# Designing an antibody against TRAP

The target is the signal transduction protein TRAP. Its site combines a hydrophobic patch, formed by helices and strands, with neighbouring polar and charged residues.

Target sequence: MYVVTNRIKMKKGFAEKLAPMFTKGGALQEMKGFIKVETWNMQDIEEHDELHVNMWWEELEDFEVWKNSDAFKQAHNHGGDSNKDKGESPMLGSEIAIAKVETTIEPK

Starting antibody Fv: VH: QVQLQESGPGLVKPSETLSLTCTVSGFSNSSNFWSWIRQPPGKGLEWIGYILNSGTNYFHSPLKSRVTISVDTSKNQFSLKLSSVTAADTAVYYCAKIDYILSIAPLIVLALDYWGQGTLVTVSS VL: DIQMTQSPSSLSASVGDRVTITCRASENIDQYLAWYQQKQGKAPKLLLYAGDILEDGVPSRFSGSGSGTDYTLTISSLQPEDFATYFCQHTYSTPYTFGQGTKLEIK

Folding the sequences together gives this model.
């Protein structure tokens, strides 16, 4: 099981407002191996907001199929940075991380 | 500051091709997503379609068979061609920048944040 | 395609009035909504996006609210420069259609 994360820096106050847009329903929900998307509003940051968009996939190859779908390709084939220029935009920057879930414990 | 300006002929004869160019200045490396909109005189706004710098595009279905949008990144320009025009294609044509957030989930389109001033194209014999 | 229906089509109000314009989508658009102001003979100008986020440089008397299919633009105290036509637009899925517009006239 894999977690693919987009770590998004935002101007103060914007993570809570924009979070609902990152969990939009649609074609993603029908993809093989898709488990969930969850947004994390990162706490204890004074200078800015930071929203983490986390996707859980059964296999990393299932995420690669999503990346190569027509729905996703429209966003990837733009030839530039993923976010608006940093001055006046609520978006300050982003980066992607991929992790494998090694172990889990849950309540009884 | 991103600025957009439409250019092209203001008069087009029926059955010919309407051709417009949008020139972008103040462009940043994050400006990759462009749109055309039109507004018939005294009427509402009609979204035509979009293009990315990569060439990926979408056109609203009533126009799809007649419309081409293209991009020339070396000139900071993108273009609209609409073939076989009629009087119904008379409108003010706007180019605009699409504001968006790339997401590993669905693409997030926010708004049209910068608009050109618009250019009237009249279809008349 | 998602249809956007604005109400009212036109209204008259006085300087200082509170004005409310509504926009209804034919299906859920999850805050994927922008509002534009268009003055006579000018290009539209972005006022709000994501349902309720104010664009930089837009006066705070403009605000947005709503969820799901029903959204509202409010001008808390109408000014002479607010005389314009207002459009909503969804950006949930292609095509990104506009409402038909609301013409705001000052008495």
């Amino acid at each position: 099981m894999y977690v693919v994360t987009n770590r998004i820096k935002m101007k103060k106050g914007f993570a809570e407002k924009l979070a609902p847009m990152f969990t939009k329903g649609g074609a993603l929900q029908e993809m093989k191996g898709f488990i969930k998307v969850e947004t994390w509003n990162m706490q204890d940051i004074e200078e800015h907001d930071e929203l983490h968009v986390n996707m859980w996939w059964e296999e990393l190859e299932d995420f690669e199929v999503w990346k190569n779908s027509d729905a996703f390709k429209q966003a990837h084939n733009h030839g530039g940075d993923s976010n608006k220029d940093k001055g006046e935009s609520p978006m300050l920057g982003s980066e992607i991380a991929i992790a494998k879930v090694e172990t889990t414990i849950e309540p009884k | 500051q991103v600025q957009l300006q439409e250019s092209g002929p203001g008069l087009v004869k029926p059955s010919e091709t309407l051709s417009l160019t949008c020139t972008v200045s103040g462009f940043s490396n994050s400006s990759n997503f462009w749109s055309w909109i039109r507004q018939p005189p005294g009427k509402g706004l009609e979204w035509i379609g979009y293009i990315l710098n990569s060439g990926t595009n979408y056109f609203h279905s009533p126009l799809k068979s007649r419309v081409t949008i293209s991009v020339d990144t070396s000139k900071n320009q993108f273009s609209l061609k609409l073939s076989s025009v009629t009087a119904a294609d008379t409108a003010v044509y706007y180019c605009a920048k699409i504001d968006y957030i790339l997401s590993i989930a669905p693409l997030i389109v926010l708004a049209l944040d910068y608009w050109g001033q618009g250019t009237l194209v009249t279809v008349s014999s | 395609d998602i249809q956007m229906t604005q109400s009212p089509s036109s209204l008259s109000a006085s300087v200082g009035d509170r004005v409310t314009i509504t926009c209804r989508a034919s299906e859920n658009i999850d805050q994927y909504l922008a509002w534009y102001q268009q003055k006579q003979g000018k290009a539209p100008k972005l006022l709000l996006y994501a349902g309720d986020i104010l664009e930089d440089g837009v006066p705070s008397r403009f605000s947005g609210s709503g969820s799901g299919t029903d959204y509202t633009l409010t001008i808390s105290s109408l000014q002479p420069e607010d005389f314009a036509t207002y459009f909503c637009q969804h950006t949930y899925s292609t095509p990104y259609t506009f409402g038909q517009g609301t013409k705001l006239e000052i008495k």

Antibody residues are marked HC (heavy chain) or LC (light chain), unmarked residues belong to TRAP, and numbering runs sequentially along each chain. All structures and binding effects here are computed predictions, not experimental measurements. Each mutant is built on and compared with the reference, the best design so far, initially the starting antibody.

## Mutant 1

Problem: HC Leu102 touches Ala75 and Ser82. LC Tyr32 hydrogen-bonds to the backbone of Met21, whose surface LC Ala50 also contacts. What do HC Leu102His, LC Tyr32Trp and LC Ala50Met do together?

Solution: They bring a large predicted loss. The histidine bonds to His76 and the methionine reaches Leu18, but the Met21 hydrogen bond disappears, as does one between HC Tyr50 and Gln74. Three larger side chains at once may crowd the interface.

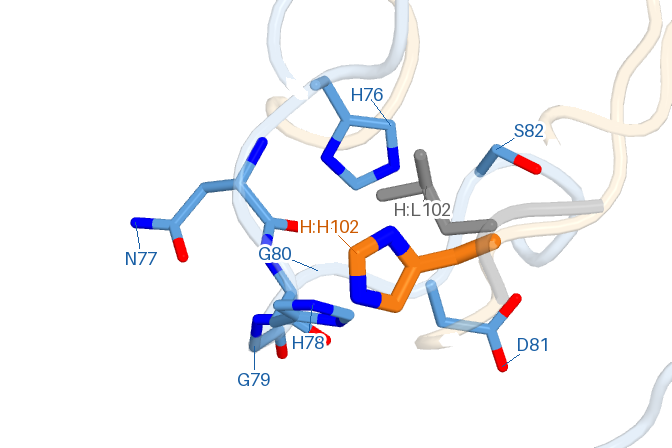
HC Leu102His, with the old side chain gray, the new one orange, and target residues including His76 and Ser82 blue. The close-ups each come from a single predicted structure, whose polar contacts are dashed; only those that persist from model to model count as bonds in the text.

## Mutant 2

Problem: HC Ser103 rests on Phe22, framework residue LC Tyr49 grazes Phe14 and Pro90, and HC Leu102 and LC Tyr32 sit as before. How do HC Leu102Phe, HC Ser103Thr, LC Tyr32Phe and LC Tyr49Leu fare?

Solution: The mutant comes out far behind in the prediction. It cannot be placed reliably on TRAP, so contacts offer no explanation.

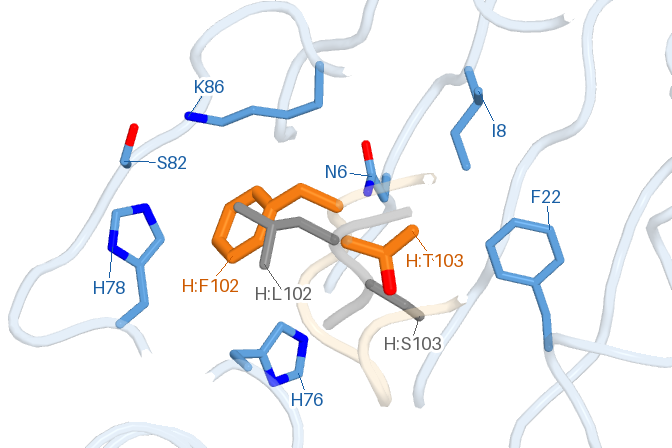
HC Leu102Phe and HC Ser103Thr, with target Phe22, His76 and His78.

## Mutant 3

Problem: HC Leu52 in CDR-H2 lies against Gln74 and His78, and HC Ile108 in CDR-H3 against Met21 and Phe22. What follows from HC Leu52Glu and HC Ile108Phe?

Solution: The pair is predicted to weaken binding greatly. No dependable structure emerges, leaving the added charge and the added bulk as possible causes.

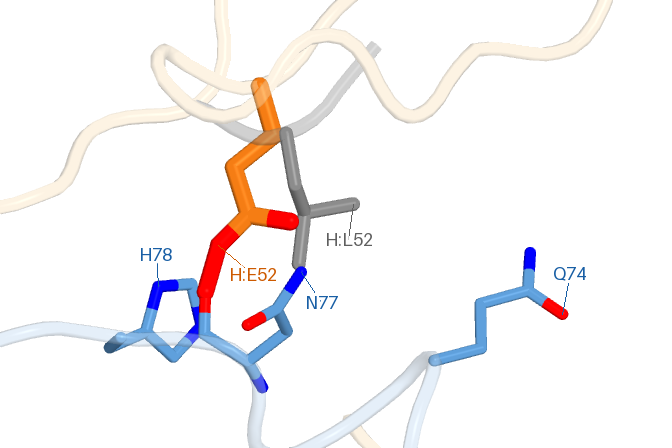
HC Leu52Glu, with target Gln74, Asn77 and His78.

## Mutant 4

Problem: HC Pro106 touches Lys24, HC Ile108 covers Met21 and Phe22, and LC Ser93 in CDR-L3 has no regular partner. What about HC Pro106Gln, HC Ile108Val and LC Ser93Asp?

Solution: A predicted gain makes this the reference. The glutamine contacts Phe22 and Lys24, the valine keeps both neighbours, and the aspartate forms a salt bridge with Lys24. HC Ile104 gains a backbone hydrogen bond to Asn6, while HC Tyr50 loses its bond to Gln74. Charge pairing plausibly helps, though no mutation is isolated.

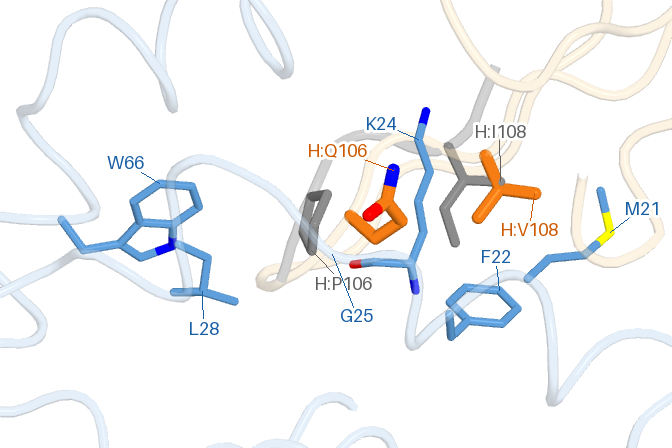
HC Pro106Gln and HC Ile108Val, with target Met21, Phe22 and Lys24.

## Mutant 5

Problem: HC Leu52 now touches His78, HC Leu102 meets His76 and His78, and LC Tyr92 holds Lys24 through packing and a backbone hydrogen bond. What happens with HC Leu52Met, HC Leu102Gly and LC Tyr92Phe?

Solution: They are predicted to be tolerated, without displacing the reference. The methionine contacts Gln74, the phenylalanine preserves both Lys24 interactions, and the glycine makes little contact. The packing of HC Leu102 therefore seems dispensable.

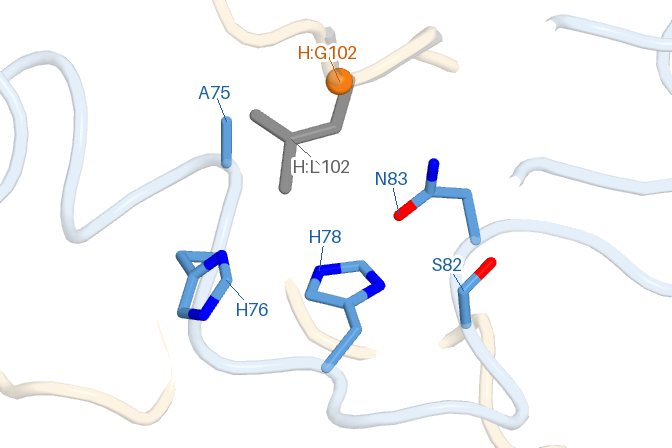
HC Leu102Gly, with target Ala75, His76 and His78.

## Mutant 6

Problem: HC Ile104 in CDR-H3 nestles among Val4, Thr5, Asn6, Met55 and Ile96, its backbone bonding to Asn6 and Trp66. LC Tyr32 contacts Met21 and Lys24, while HC Asn53 is unengaged. Where do HC Asn53Tyr, HC Ile104Pro and LC Tyr32Arg lead?

Solution: They are predicted to be highly damaging. The antibody shifts, the proline loses the Asn6 bond, and the new tyrosine finds no partner. Proline's missing backbone NH and repulsion between the arginine and nearby Lys24 may both contribute.

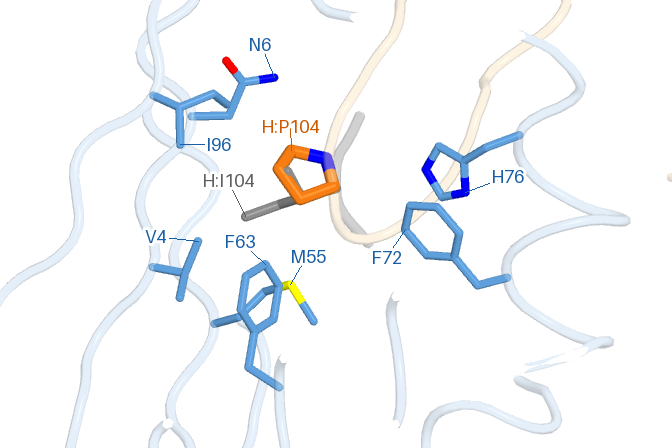
HC Ile104Pro, with target Asn6, Phe63 and Ile96.

## Mutant 7

Problem: HC Asn29 in CDR-H1 touches Glu88, and HC Asp99 has no lasting contact in this reference. What does lengthening both, through HC Asn29Gln and HC Asp99Glu, do?

Solution: Predicted binding is about unchanged, and the reference stays. The glutamine leaves Glu88 and the glutamate only brushes Ser89 and Pro90, suggesting peripheral positions.

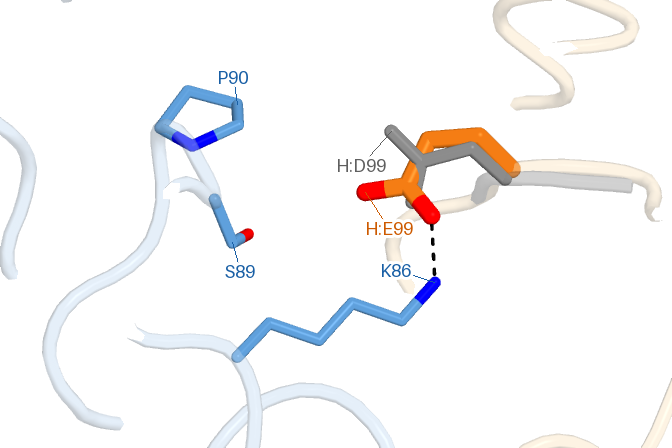
HC Asp99Glu, with target Lys86, Ser89 and Pro90.

## Mutant 8

Problem: HC Ser28 and HC Ser30 skim the surface around Asp85, while LC Tyr92 holds Lys24. How do HC Ser28Trp, HC Ser30Leu and LC Tyr92Asn compare?

Solution: The mutant comes out level in the prediction and is not kept. Neither new CDR-H1 residue engages TRAP. The asparagine retains the Lys24 contacts, as suits a hydrogen bond made by the backbone.

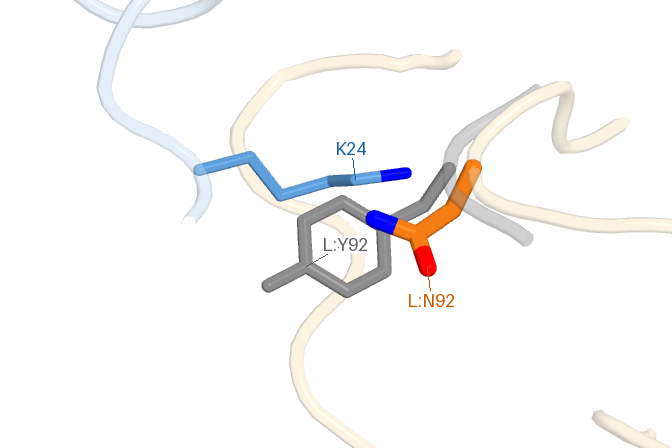
LC Tyr92Asn, with target Lys24.

## Mutant 9

Problem: HC Ser30 grazes Ser82 and Asp85, HC Gln106 lies on Phe22 and Lys24, and HC Leu110 touches Met21. What is the effect of HC Ser30Arg, HC Gln106Phe and HC Leu110Val?

Solution: Together they are predicted to diminish binding sharply. The modelled complex is too uncertain to show why.

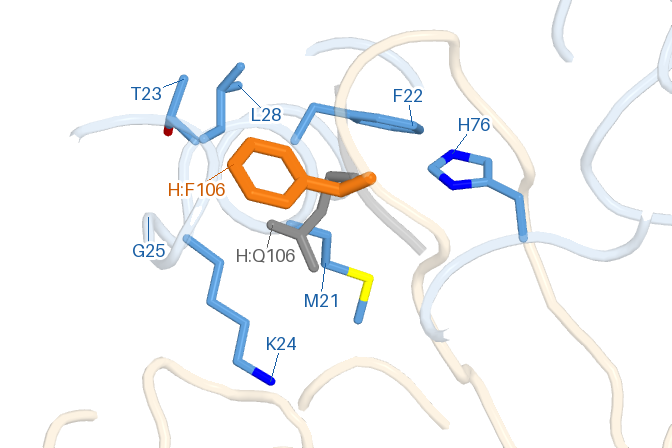
HC Gln106Phe, with target Phe22, Lys24 and Gly25.

## Mutant 10

Problem: HC Ile101 contacts Phe22 and Met91, HC Ala105 meets Val37 and Met55, HC Val108 covers Met21 and Phe22, and LC Tyr92 holds Lys24. What should we expect from HC Ile101Pro, HC Ala105Ser, HC Val108Ile and LC Tyr92Asp?

Solution: The predicted loss is large, with no trustworthy binding geometry. Proline might distort CDR-H3, or serine might suit its hydrophobic surroundings poorly, but both ideas are conjecture.

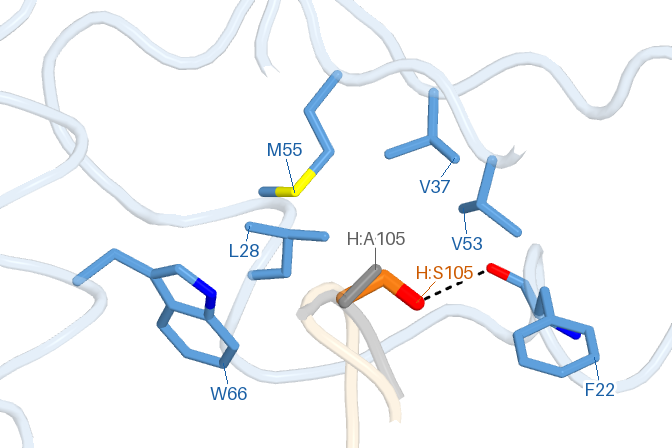
HC Ala105Ser, with target Val37, Met55 and Trp66.

## Mutant 11

Problem: HC Ile104 still sits among Val4, Met55 and Ile96, and LC Tyr32 in CDR-L1 still bonds to the Met21 backbone. What do HC Ile104Leu and LC Tyr32Trp yield?

Solution: They are predicted to strengthen binding and enter the reference. The leucine keeps both backbone bonds and trades Val4, Thr5 and Met55 for Phe63 and Phe72. The tryptophan covers Met21 and Lys24 without the hydrogen bond. Leucine's branching may fit the aromatic pocket better, although the tryptophan's broader ring could also help.

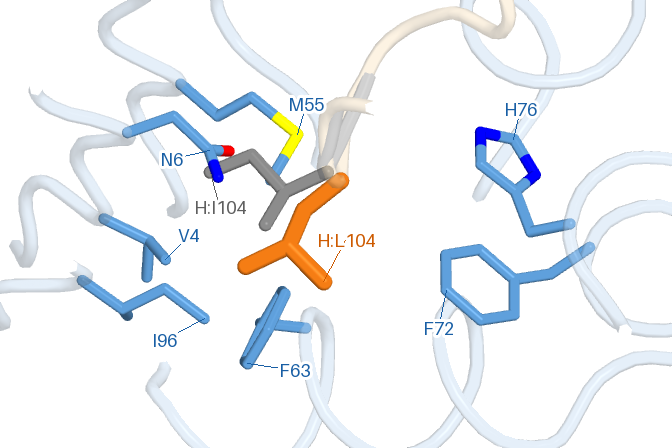
HC Ile104Leu, with target Phe63, Phe72 and Ile96.

## Mutant 12

Problem: HC Asn53 has no stable partner, HC Leu102 touches His76, LC Tyr49 rests on Pro90, and LC Ile53 in CDR-L2 meets Phe14, Lys17 and Leu18. How do HC Asn53Arg, HC Leu102Asp, LC Tyr49Lys and LC Ile53Leu fare?

Solution: This mutant comes out ahead in the prediction and becomes the reference. The aspartate hydrogen-bonds to His76 and the backbones of Asn77 and His78, while the arginine bonds to Asn77 and touches Gly79. The new leucine keeps the same neighbours, the lysine makes only glancing contact, and HC Leu104 loses its Asn6 bond. The polar network is a likely contributor, since a small carboxylate suits exposed backbone NH groups.

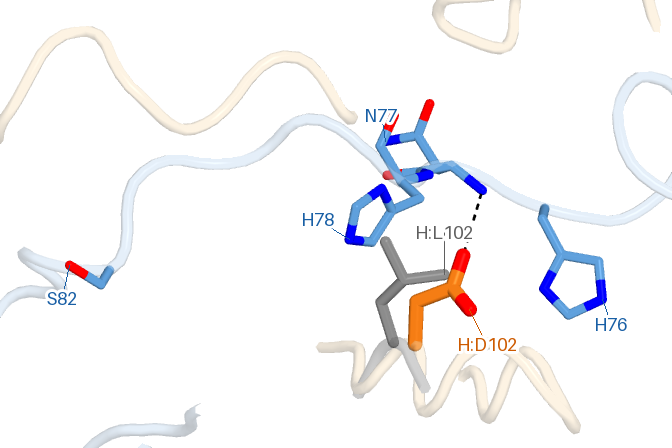
HC Leu102Asp, with target His76, Asn77 and His78.

## Mutant 13

Problem: HC Leu52 lines Gln74 through Asn77, HC Arg53 bonds to Asn77, HC Tyr58 bonds to the Gln74 backbone, and HC Leu110 touches Met21 and Pro90. What follows from HC Leu52Tyr, HC Arg53Lys, HC Tyr58Phe and HC Leu110Val?

Solution: A large predicted loss follows. The tyrosine moves to His78, the lysine pairs with Asp85, and the phenylalanine and valine disengage. One new salt bridge apparently cannot replace the lost hydrogen bonds and packing.

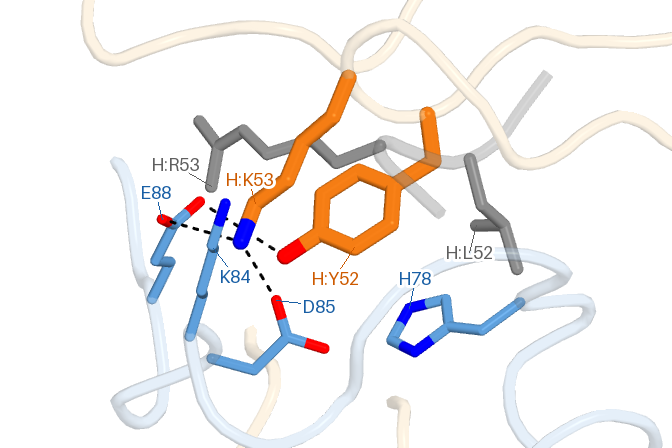
HC Leu52Tyr and HC Arg53Lys, with target His78 and Asp85 and the old binder overlaid on the new pose.

## Mutant 14

Problem: HC Leu52 and HC Asp102 engage the stretch around His76, HC Ser54 bonds to the Lys73 backbone, and LC Leu53 meets Phe14, Lys17 and Leu18. What about HC Leu52Arg, HC Ser54Ala, HC Asp102Pro and LC Leu53Asn?

Solution: The set is predicted to weaken binding severely. The new arginine bonds to the Lys73 and His76 backbones, but the alanine loses contact, the proline touches Met91 instead, and the asparagine keeps only Phe14. HC Arg53 also releases Asn77, so a dismantled polar network is a plausible cause.

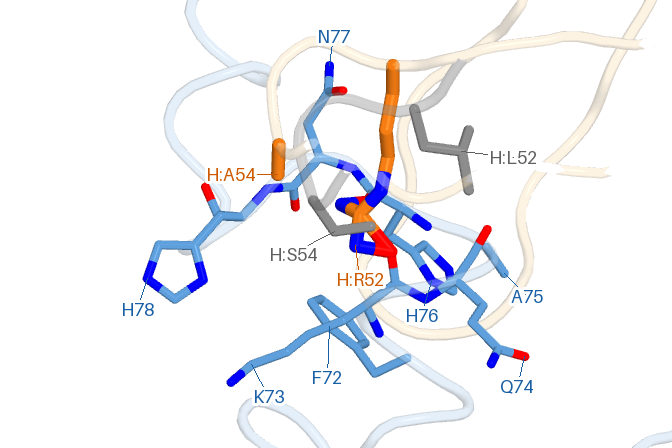
HC Leu52Arg and HC Ser54Ala, with target Lys73, His76 and Asn77.

## Mutant 15

Problem: HC Thr56 touches Gln74, and LC Trp32 spans Met21 and Lys24. What do HC Thr56Ile and LC Trp32Asn do?

Solution: In the prediction, they come out far behind. The isoleucine adds Lys73, but the asparagine misses Lys24, and heavy-chain contacts with His76 and Asn77 thin out. Either losing the ring or disturbing CDR-H2 could be responsible.

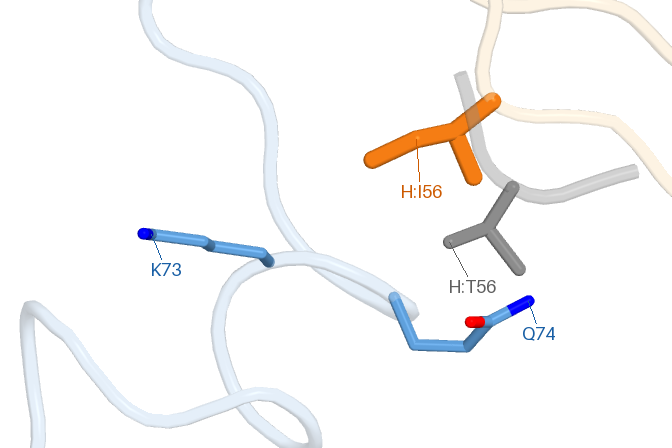
HC Thr56Ile, with target Lys73 and Gln74.

## Mutant 16

Problem: LC Leu53 lies against Phe14, Lys17 and Leu18, and LC Tyr92 against Lys24. How do LC Leu53Val and LC Tyr92His compare?

Solution: They are predicted to diminish binding. The histidine preserves the Lys24 interactions, whereas the valine no longer reaches Leu18, making shortened packing the likelier reason.

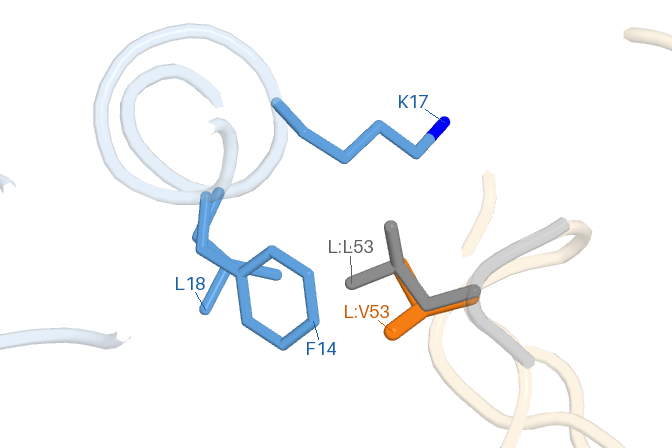
LC Leu53Val, with target Phe14, Lys17 and Leu18.

## The resulting design

Mutant 12 is the best overall, far ahead of the start in the prediction. It carries the mutations of mutants 4, 11 and 12, and its interface is modelled with confidence.

Final sequence: VH: QVQLQESGPGLVKPSETLSLTCTVSGFSNSSNFWSWIRQPPGKGLEWIGYILRSGTNYFHSPLKSRVTISVDTSKNQFSLKLSSVTAADTAVYYCAKIDYIDSLAQLVVLALDYWGQGTLVTVSS VL: DIQMTQSPSSLSASVGDRVTITCRASENIDQWLAWYQQKQGKAPKLLLKAGDLLEDGVPSRFSGSGSGTDYTLTISSLQPEDFATYFCQHTYDTPYTFGQGTKLEIK

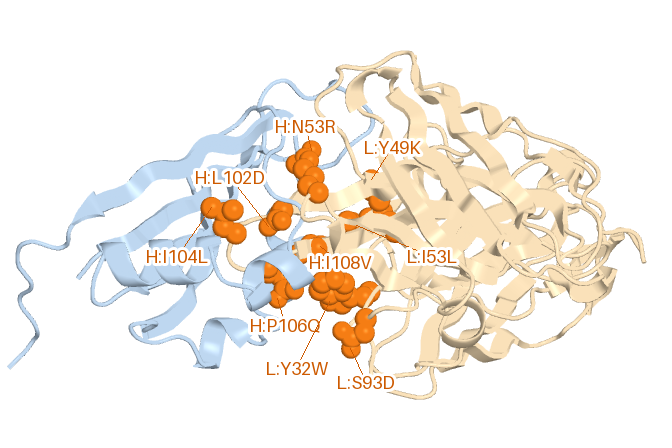
The final complex, with TRAP pale blue, the antibody pale orange, and side chains that differ from the start as orange spheres.

## What TRAP wants from a binder

The predictions favor a hydrophobic CDR-H3 core: HC Leu104 against Phe63, Phe72 and Ile96, small HC Ala105 beside Met55, and aliphatic HC Ile101, HC Val108 and HC Leu110 around Met21 and Phe22. Along Lys73 to His78, they favor hydrogen bonding from HC Asp102, HC Arg53, HC Ser54 and HC Tyr58, with HC Leu52 packing alongside. On the light chain, they favor aromatic LC Trp32 over Met21, acidic LC Asp93 beside Lys24, and LC Leu53, long enough to reach Leu18.

Because the mutations come in groups, individual preferences remain inferences. With that caution, the predictions argue against prolines at HC 101, 102 and 104, rings at HC 102, 106 and 108, charged or bulky residues at HC 52, positive or small polar residues at LC 32, and shorter side chains at HC 110 or LC 53.